# Substitutions in a minibinder against a cytochrome P460 domain protein

The target is a cytochrome P460 domain-containing protein from Deinococci.

Target sequence: MKRWWLVVIAALTLGAAAQMGGTAEALWKFLQSQGYTLGWHYIPGEPTGKYPGGAPHGAILRTFTNDIAFDALSAKTFPLPEGAIIVKENYTPGGELAAVTVMQKIAGFNPEGGDWFWAKYAPDGAVQASGKVGGCIGCHAQKKATDWIFSGNE

Starting binder sequence: SLEELVEDGIVVLKAYASELTPEELIGVFKRHIKRLRQEAKTPKEKRLAKRIIKVLKRLSKLIAKAGEVKPEFIEEAIKVLEEVLKELQ

This is the structural model for those sequences.
């Protein structure tokens, strides 16, 4: 019964992605259930695996895209459609995971910010920031022409 | 690289596999298999990836038949990944 309840909650939160409260936690659980490091794509046309990063993310980065995001980016179709997810793993210079930053396209969530739901997690999934995160939006606004997305070493 | 993908598999399975439904874990295995084929470049890497793929396919069938994620299924998947990782290093 508890396992069935968790499945129903996860499905509901994914379908109601515009809802407040608990959305970042549900997104984290969904990402783990997908095994995104094992089966998702990198950014199309970019170096695969870990690459040099910088502030504000980290010294070493690794970025994953789900099928929806990958297909749209491959086709250079902007804006990305609902359900697109981009996951950036932020590593220390020593190669230790320090944070996971996520963009999830949620139709109607924030039209002025490209309808992106933003989340930042500690390595254990503790939510550090989520929703309409001003720091994320402010910096990513430089890339409105490509749907608020920095690619590669940008 | 194949080595990074194998390491990722070990991390995911140790950290999260026991919390997944049978359907979710089978899905993870299916996606991992696809990526293992893509990442294996050399003849050695392809042979090693095939060893992992064979085990993951068998475990997917066992999980589906049992209708549950038994700890021994997760342990067997981790074992083959660790064995292959050692040979890649």
């Amino acid at each position: 019964m508890k396992r069935w309840w968790l499945v129903v909650i996860a499905a509901l939160t994914l379908g109601a992605a515009a809802q407040m409260g608990g959305t970042a936690e549900a997104l984290w659980k969904f990402l783990q259930s997908q095994g995104y490091t094992l089966g998702w794509h990198y950014i199309p046309g970019e170096p695969t695996g870990k690459y040099p990063g910088g502030a504000p993310h980290g010294a070493i980065l690794r970025t994953f895209t789900n099928d929806i995001a990958f297909d749209a980016l491959s086709a250079k179709t902007f804006p990305l459609p609902e359900g697109a997810i981009i996951v950036k793993e932020n590593y220390t210079p020593g190669g230790e995971l320090a944070a996971v930053t996520v963009m999830q396209k949620i139709a109607g969530f924030n039209p002025e910010g490209g309808d992106w739901f933003w989340a930042k997690y500690a390595p254990d999934g503790a939510v550090q920031a989520s929703g309409k995160v001003g720091g994320c939006i402010g910096c990513h606004a430089q890339k409105k022409a490509t749907d608020w997305i920095f690619s590669g070493n940008e | 690289s194949l080595e990074e993908l194998v390491e990722d598999g070990i991390v995911v399975l140790k950290a999260y596999a026991s919390e997944l439904t049978p359907e979710e874990l089978i899905g993870v295995f299916k996606r991992h298999i696809k990526r293992l084929r893509q990442e294996a470049k050399t003849p050695k890497e392809k042979r090693l990836a095939k060893r992992i793929i064979k085990v993951l396919k068998r475990l997917s069938k066992l999980i589906a038949k049992a209708g549950e994620v038994k700890p021994e299924f997760i342990e067997e998947a981790i074992k083959v990944l660790e064995e292959v990782l050692k040979e890649l290093q």

All structures and outcomes described here are computed predictions, plausible but never checked by measurement.

## 1. R to V at position 31

The predicted verdict on R to V at position 31 is greatly reduced binding relative to the starting design. In the binder's second helix, R31 hydrogen-bonds to the backbone of target Q34 and lies against Q34 and G39. With valine, the binder has no reliable placement, perhaps because this short side chain lacks both the reach and the hydrogen-bond donor.

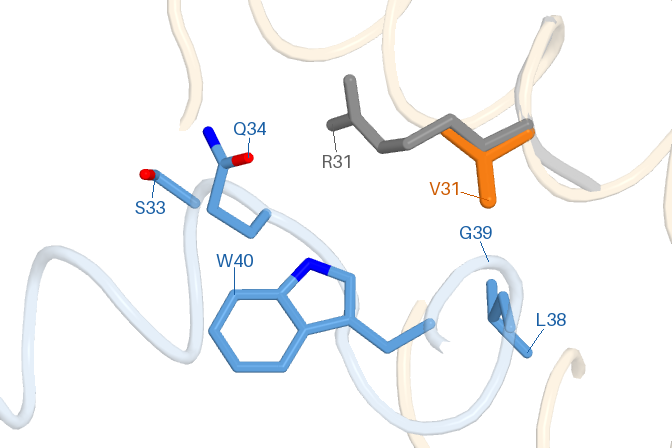
R (gray) to V (orange) at position 31, overlaid on the earlier pose, with target Q34, L38 and G39 in blue. In every panel, a dashed line is a polar contact in that particular model; some don't hold up in repeat predictions, and the text doesn't count them.

## 2. Y to S at position 16

Y to S at position 16, in the binder's first helix, is expected to leave affinity about the same. Y16 rests against target Q32, which serine only grazes, so the ring's contact seems to contribute little. The starting design remains the running best.

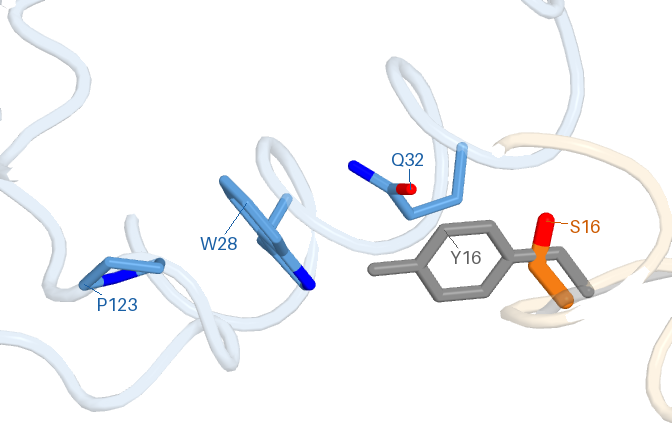
Y to S at position 16, with target W28, Q32 and P123.

## 3. R to L at position 35

If we introduce R to L at position 35, the prediction is much looser binding. From the second helix, R35 contacts target G39 and hydrogen-bonds to the backbone of W40. Leucine cannot form that bond, which may be why the variant finds no convincing fit.

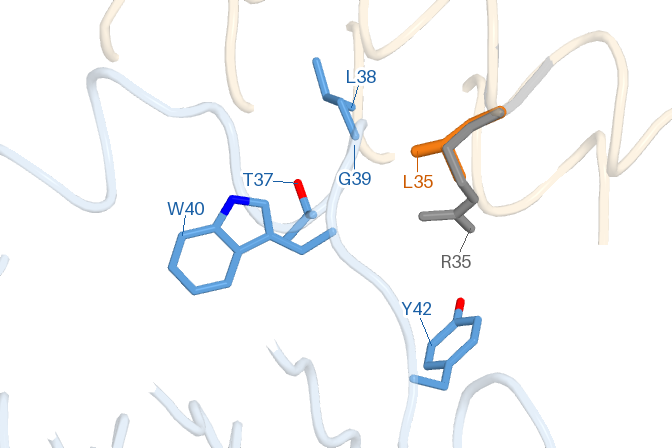
R to L at position 35, overlaid on the earlier pose, with target L38, G39 and W40.

## 4. R to H at position 31

If R to H at position 31 were made, binding would probably be severely compromised. No dependable bound arrangement emerges. Histidine can donate a hydrogen bond, but it is shorter than arginine and mostly uncharged, so it may fail to engage the backbone of target Q34.

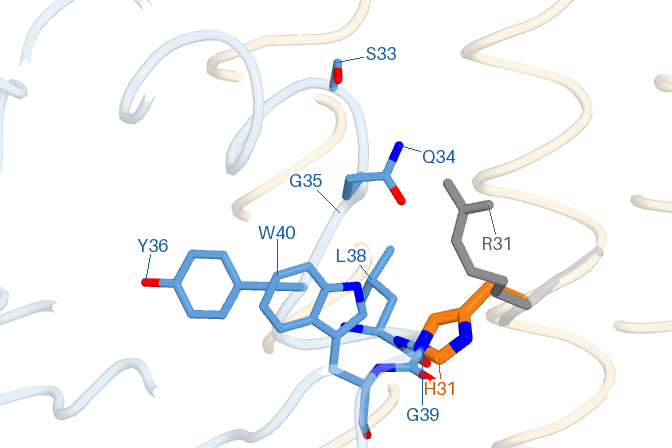
R to H at position 31, overlaid on the earlier pose, with target Q34, G35 and G39.

## 5. E to K at position 39

The computed verdict on E to K at position 39 is sharply reduced binding. Binder E39, in the second helix, has no lasting contact with the target, yet lysine leaves the binder's placement uncertain. The charge reversal may matter, but the contacts do not explain the loss.

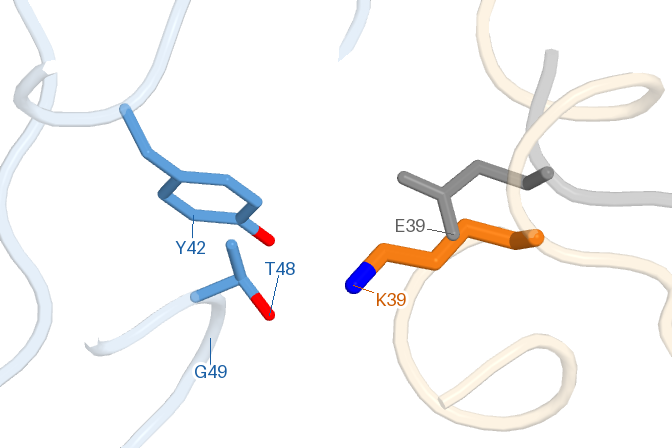
E to K at position 39, with target Y42, T48 and G49.

## 6. L to E at position 5

L to E at position 5 in the binder is expected to lower affinity greatly. L5, early in the first helix, sits against target L38, and the glutamate variant has no well-defined docking. A charged group is probably a poor partner for that hydrophobic side chain.

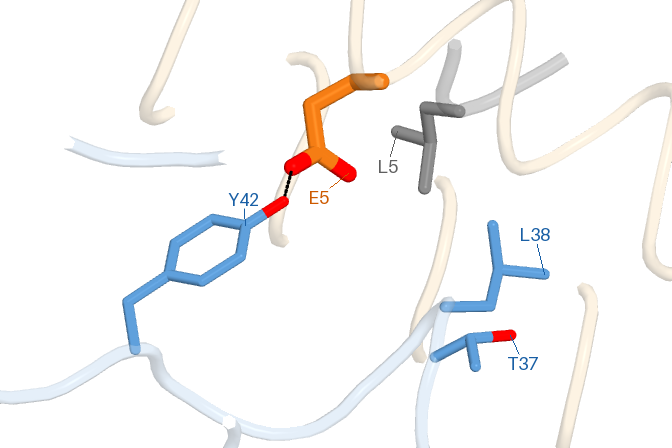
L to E at position 5, with target T37, L38 and Y42.

## 7. A to K at position 15

If we introduce A to K at position 15, we see tighter predicted binding. Neither residue at this first-helix position touches the target consistently, so direct contacts do not account for the gain. K15 is carried forward in the new running best.

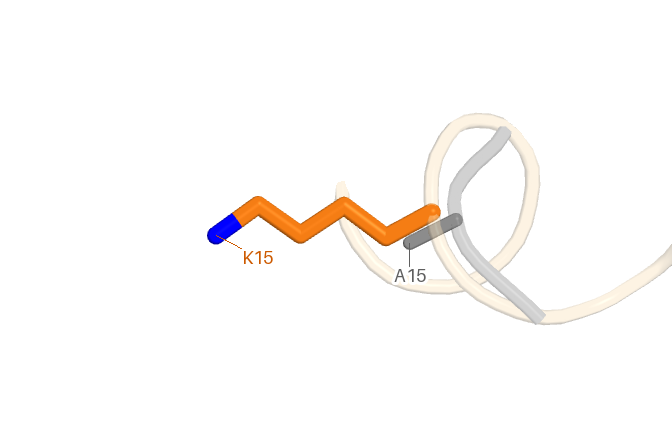
A to K at position 15, with no target residue near enough to draw.

## 8. L to I at position 20

If L to I at position 20 were made, binding would probably be weakened. In the loop between the first two helices, both residues contact target S33, and the variant adds a contact between binder V28 and target G35. The contacts leave the decline unexplained, and L20 stays.

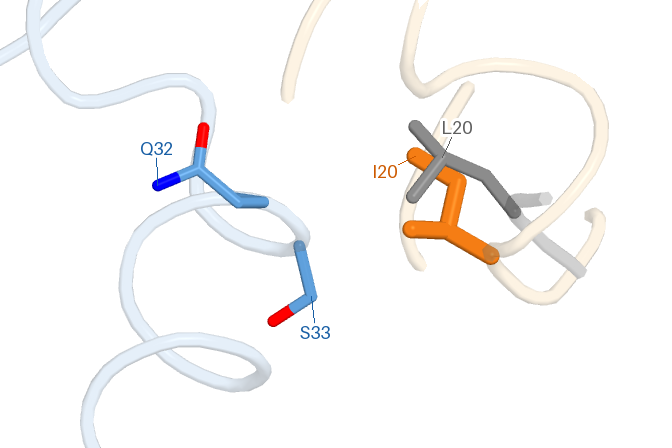
L to I at position 20, with target Q32 and S33.

## 9. R to L at position 31

The modelled verdict on R to L at position 31 is far weaker binding. Arginine's contacts with target Q34 and G39 give way to an uncertain placement. Leucine resembles arginine's hydrocarbon stem but lacks its polar tip, again suggesting that the backbone hydrogen bond matters.

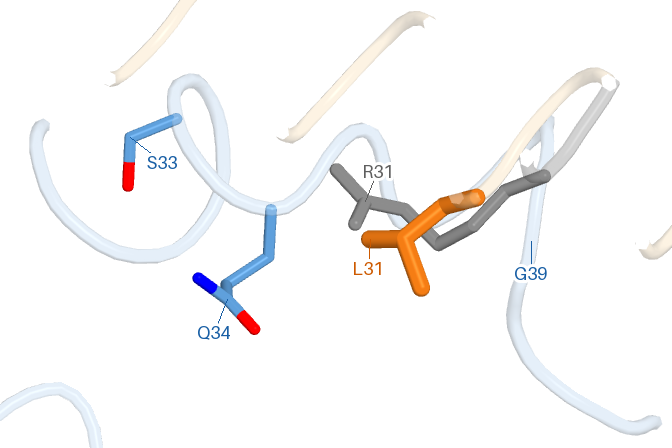
R to L at position 31, with target S33, Q34 and G39.

## 10. H to F at position 32

H to F at position 32, in the binder's second helix, is expected to raise affinity. Both rings lie against target L38, but phenylalanine is more hydrophobic and probably suits the leucine better. Binder R35 also gains a hydrogen bond to the backbone of target T37. F32 joins K15 in the running best.

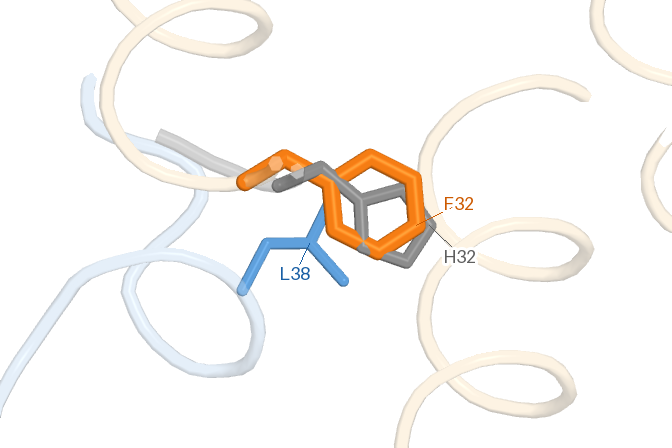
H to F at position 32, with target L38.

## 11. F to E at position 32

If we introduce F to E at position 32, we expect far looser binding. The ring covering target L38 is gone, and the binder no longer docks convincingly. As at position 5, a carboxylate beside this leucine would probably lose contact with water and gain little in return.

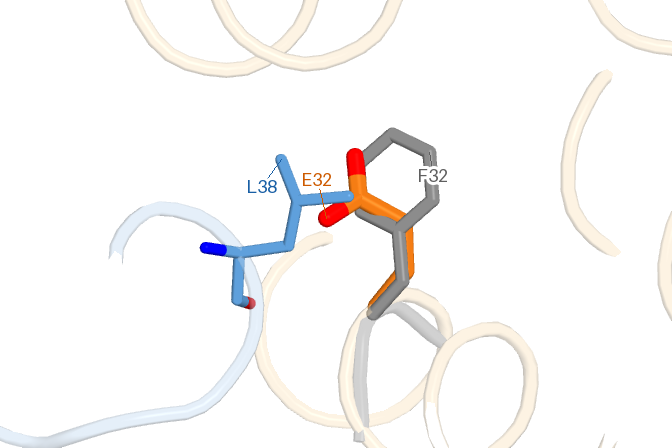
F to E at position 32, overlaid on the earlier pose, with target L38.

## 12. V to A at position 28

If V to A at position 28 were made, binding would probably be badly compromised. V28, in the second helix, only brushes target S33, Q34, G35 and L38, yet alanine leaves no trustworthy pose. Valine may fill space among these residues or support its own neighbours in the binder.

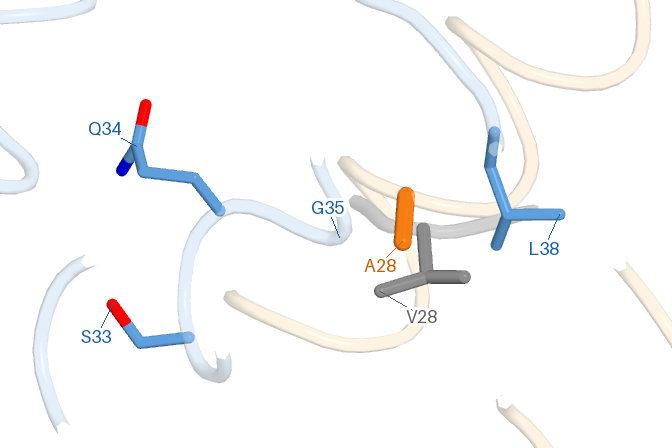
V to A at position 28, with target S33, Q34, G35 and L38.

## 13. V to Y at position 12

The predicted verdict on V to Y at position 12 is improved binding. From the first helix, valine contacts only target L38. Tyrosine keeps that contact, extends to Q32 and G35, and hydrogen-bonds to the Q32 backbone. A ring tipped with a hydroxyl seems well matched to a hydrophobic patch bordered by accessible backbone. Y12 joins K15 and F32 in the running best.

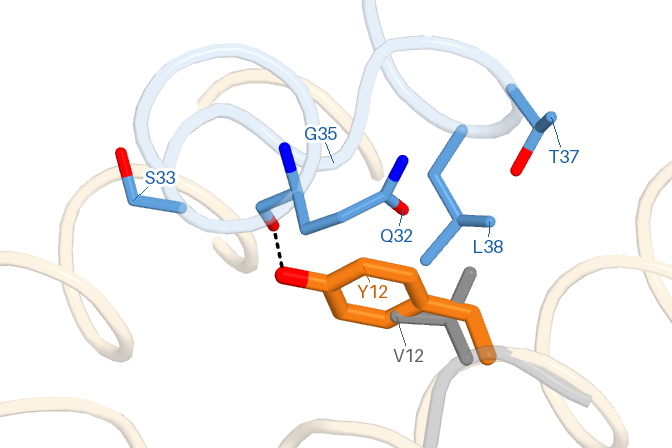
V to Y at position 12, with target Q32, G35 and L38.

## 14. R to Y at position 31

R to Y at position 31 in the binder is expected to lower affinity sharply. Tyrosine merely skims target L38 and G39, without the hydrogen bond to Q34, and binder D8 loses its contact with target T37. The rigid ring apparently cannot place its donor where the flexible arginine does.

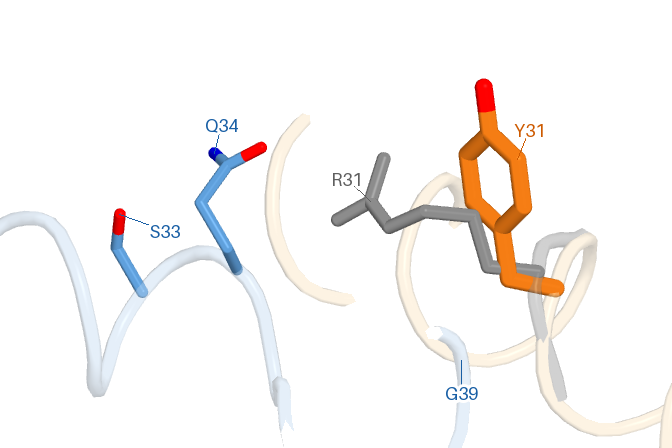
R to Y at position 31, with target S33, Q34 and G39.

## 15. Y to I at position 16

If we introduce Y to I at position 16, predicted binding holds roughly steady. Isoleucine touches target Q32 as tyrosine does. Together with the serine result, this suggests a tolerant position, and the running best keeps Y16.

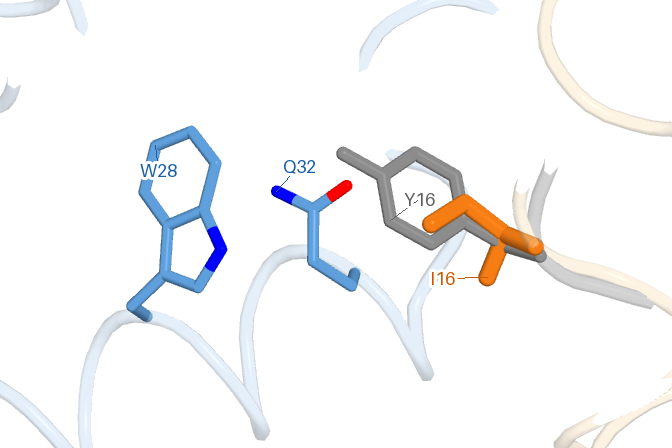
Y to I at position 16, with target W28 and Q32.

## 16. Y to D at position 12

If Y to D at position 12 were made, binding would probably be greatly weakened. Aspartate lies against target T37 and L38, giving up the Q32 hydrogen bond and the contacts with Q32 and G35. Binder L5 also comes away from target L38, and binder D8 from T37. A short, charged residue here seems to unsettle the seating of the first helix.

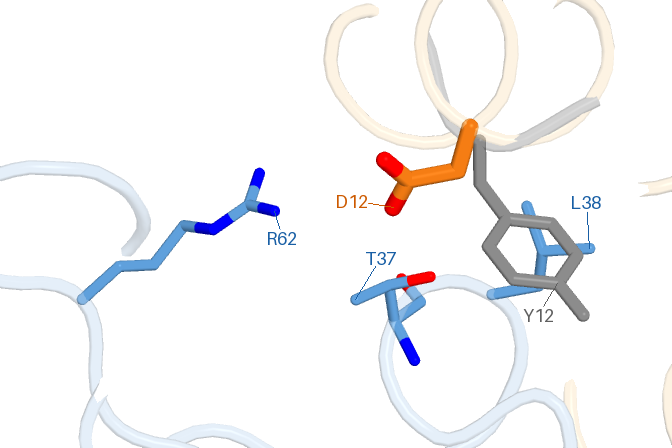
Y to D at position 12, with the old binder overlaid on the new pose beside target T37, L38 and R62.

## 17. R to I at position 31

The computed verdict on R to I at position 31 is reduced binding. Isoleucine still touches target G39 but loses both the contact and the hydrogen bond with Q34. The drop is milder than for the other replacements here, though only tyrosine is tested on this same running best.

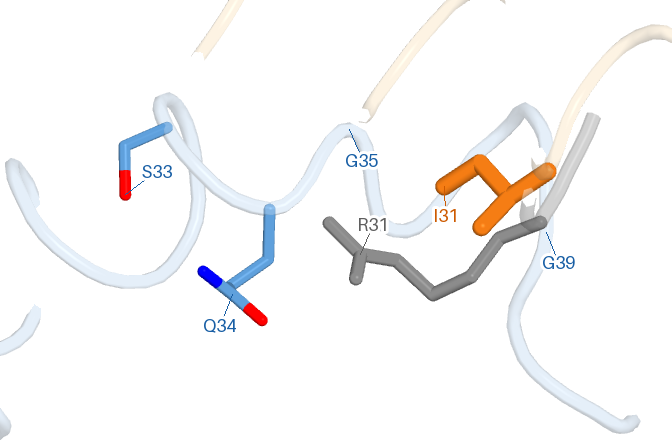
R to I at position 31, with target S33, Q34, G35 and G39.

## 18. F to G at position 32

F to G at position 32 in the binder is expected to lower affinity. Glycine hardly reaches target L38, where the ring makes firm contact. Lost hydrophobic contact is the likely cause, and glycine may also loosen the helix. F32 stays.

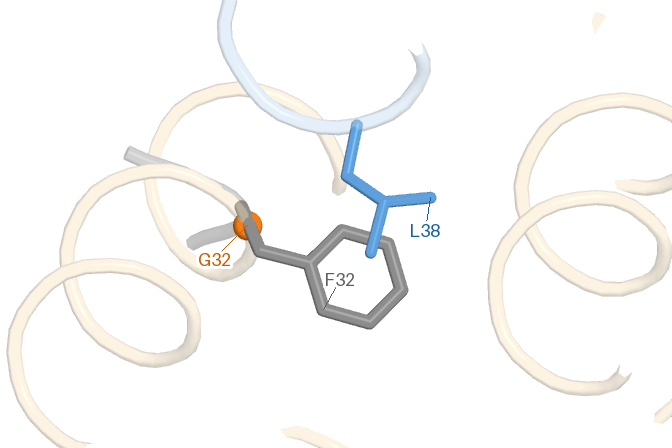
F to G at position 32, with target L38.

## The final design and what the target wants

The overall best is the design from trial 13, predicted to bind far better than the start. It carries V to Y at position 12, A to K at position 15 and H to F at position 32.

Final binder sequence: SLEELVEDGIVYLKKYASELTPEELIGVFKRFIKRLRQEAKTPKEKRLAKRIIKVLKRLSKLIAKAGEVKPEFIEEAIKVLEEVLKELQ

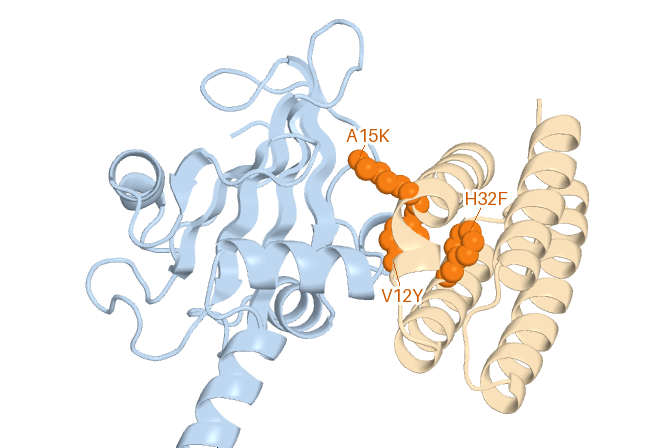
The final complex, with the target pale blue, the binder pale orange and the side chains that differ from the start as orange spheres.

The predictions favor hydrophobic side chains around target L38, supplied by binder L5, Y12 and F32. Aromatic rings do best among the residues tried at positions 12 and 32, with Y12 also bonding to the backbone of target Q32. An acidic residue at any of these three positions is strongly disfavored.

They also favor long hydrogen-bond donors that reach the target's backbone: binder R31 to target Q34, and binder R35 to target W40. Every replacement tried for either arginine lowers predicted binding. Binder D8 forms a salt bridge with target R62 and binder E24 contacts target S33, but neither is tested by substitution.

Elsewhere in the binder, position 16 accepts tyrosine, serine or isoleucine, and lysine is preferred to alanine at position 15. Light or absent contact does not make a position free to change, since the predictions argue strongly against shrinking V28 to alanine or turning E39 into lysine. Even the conservative exchange of L20 for isoleucine is disfavored.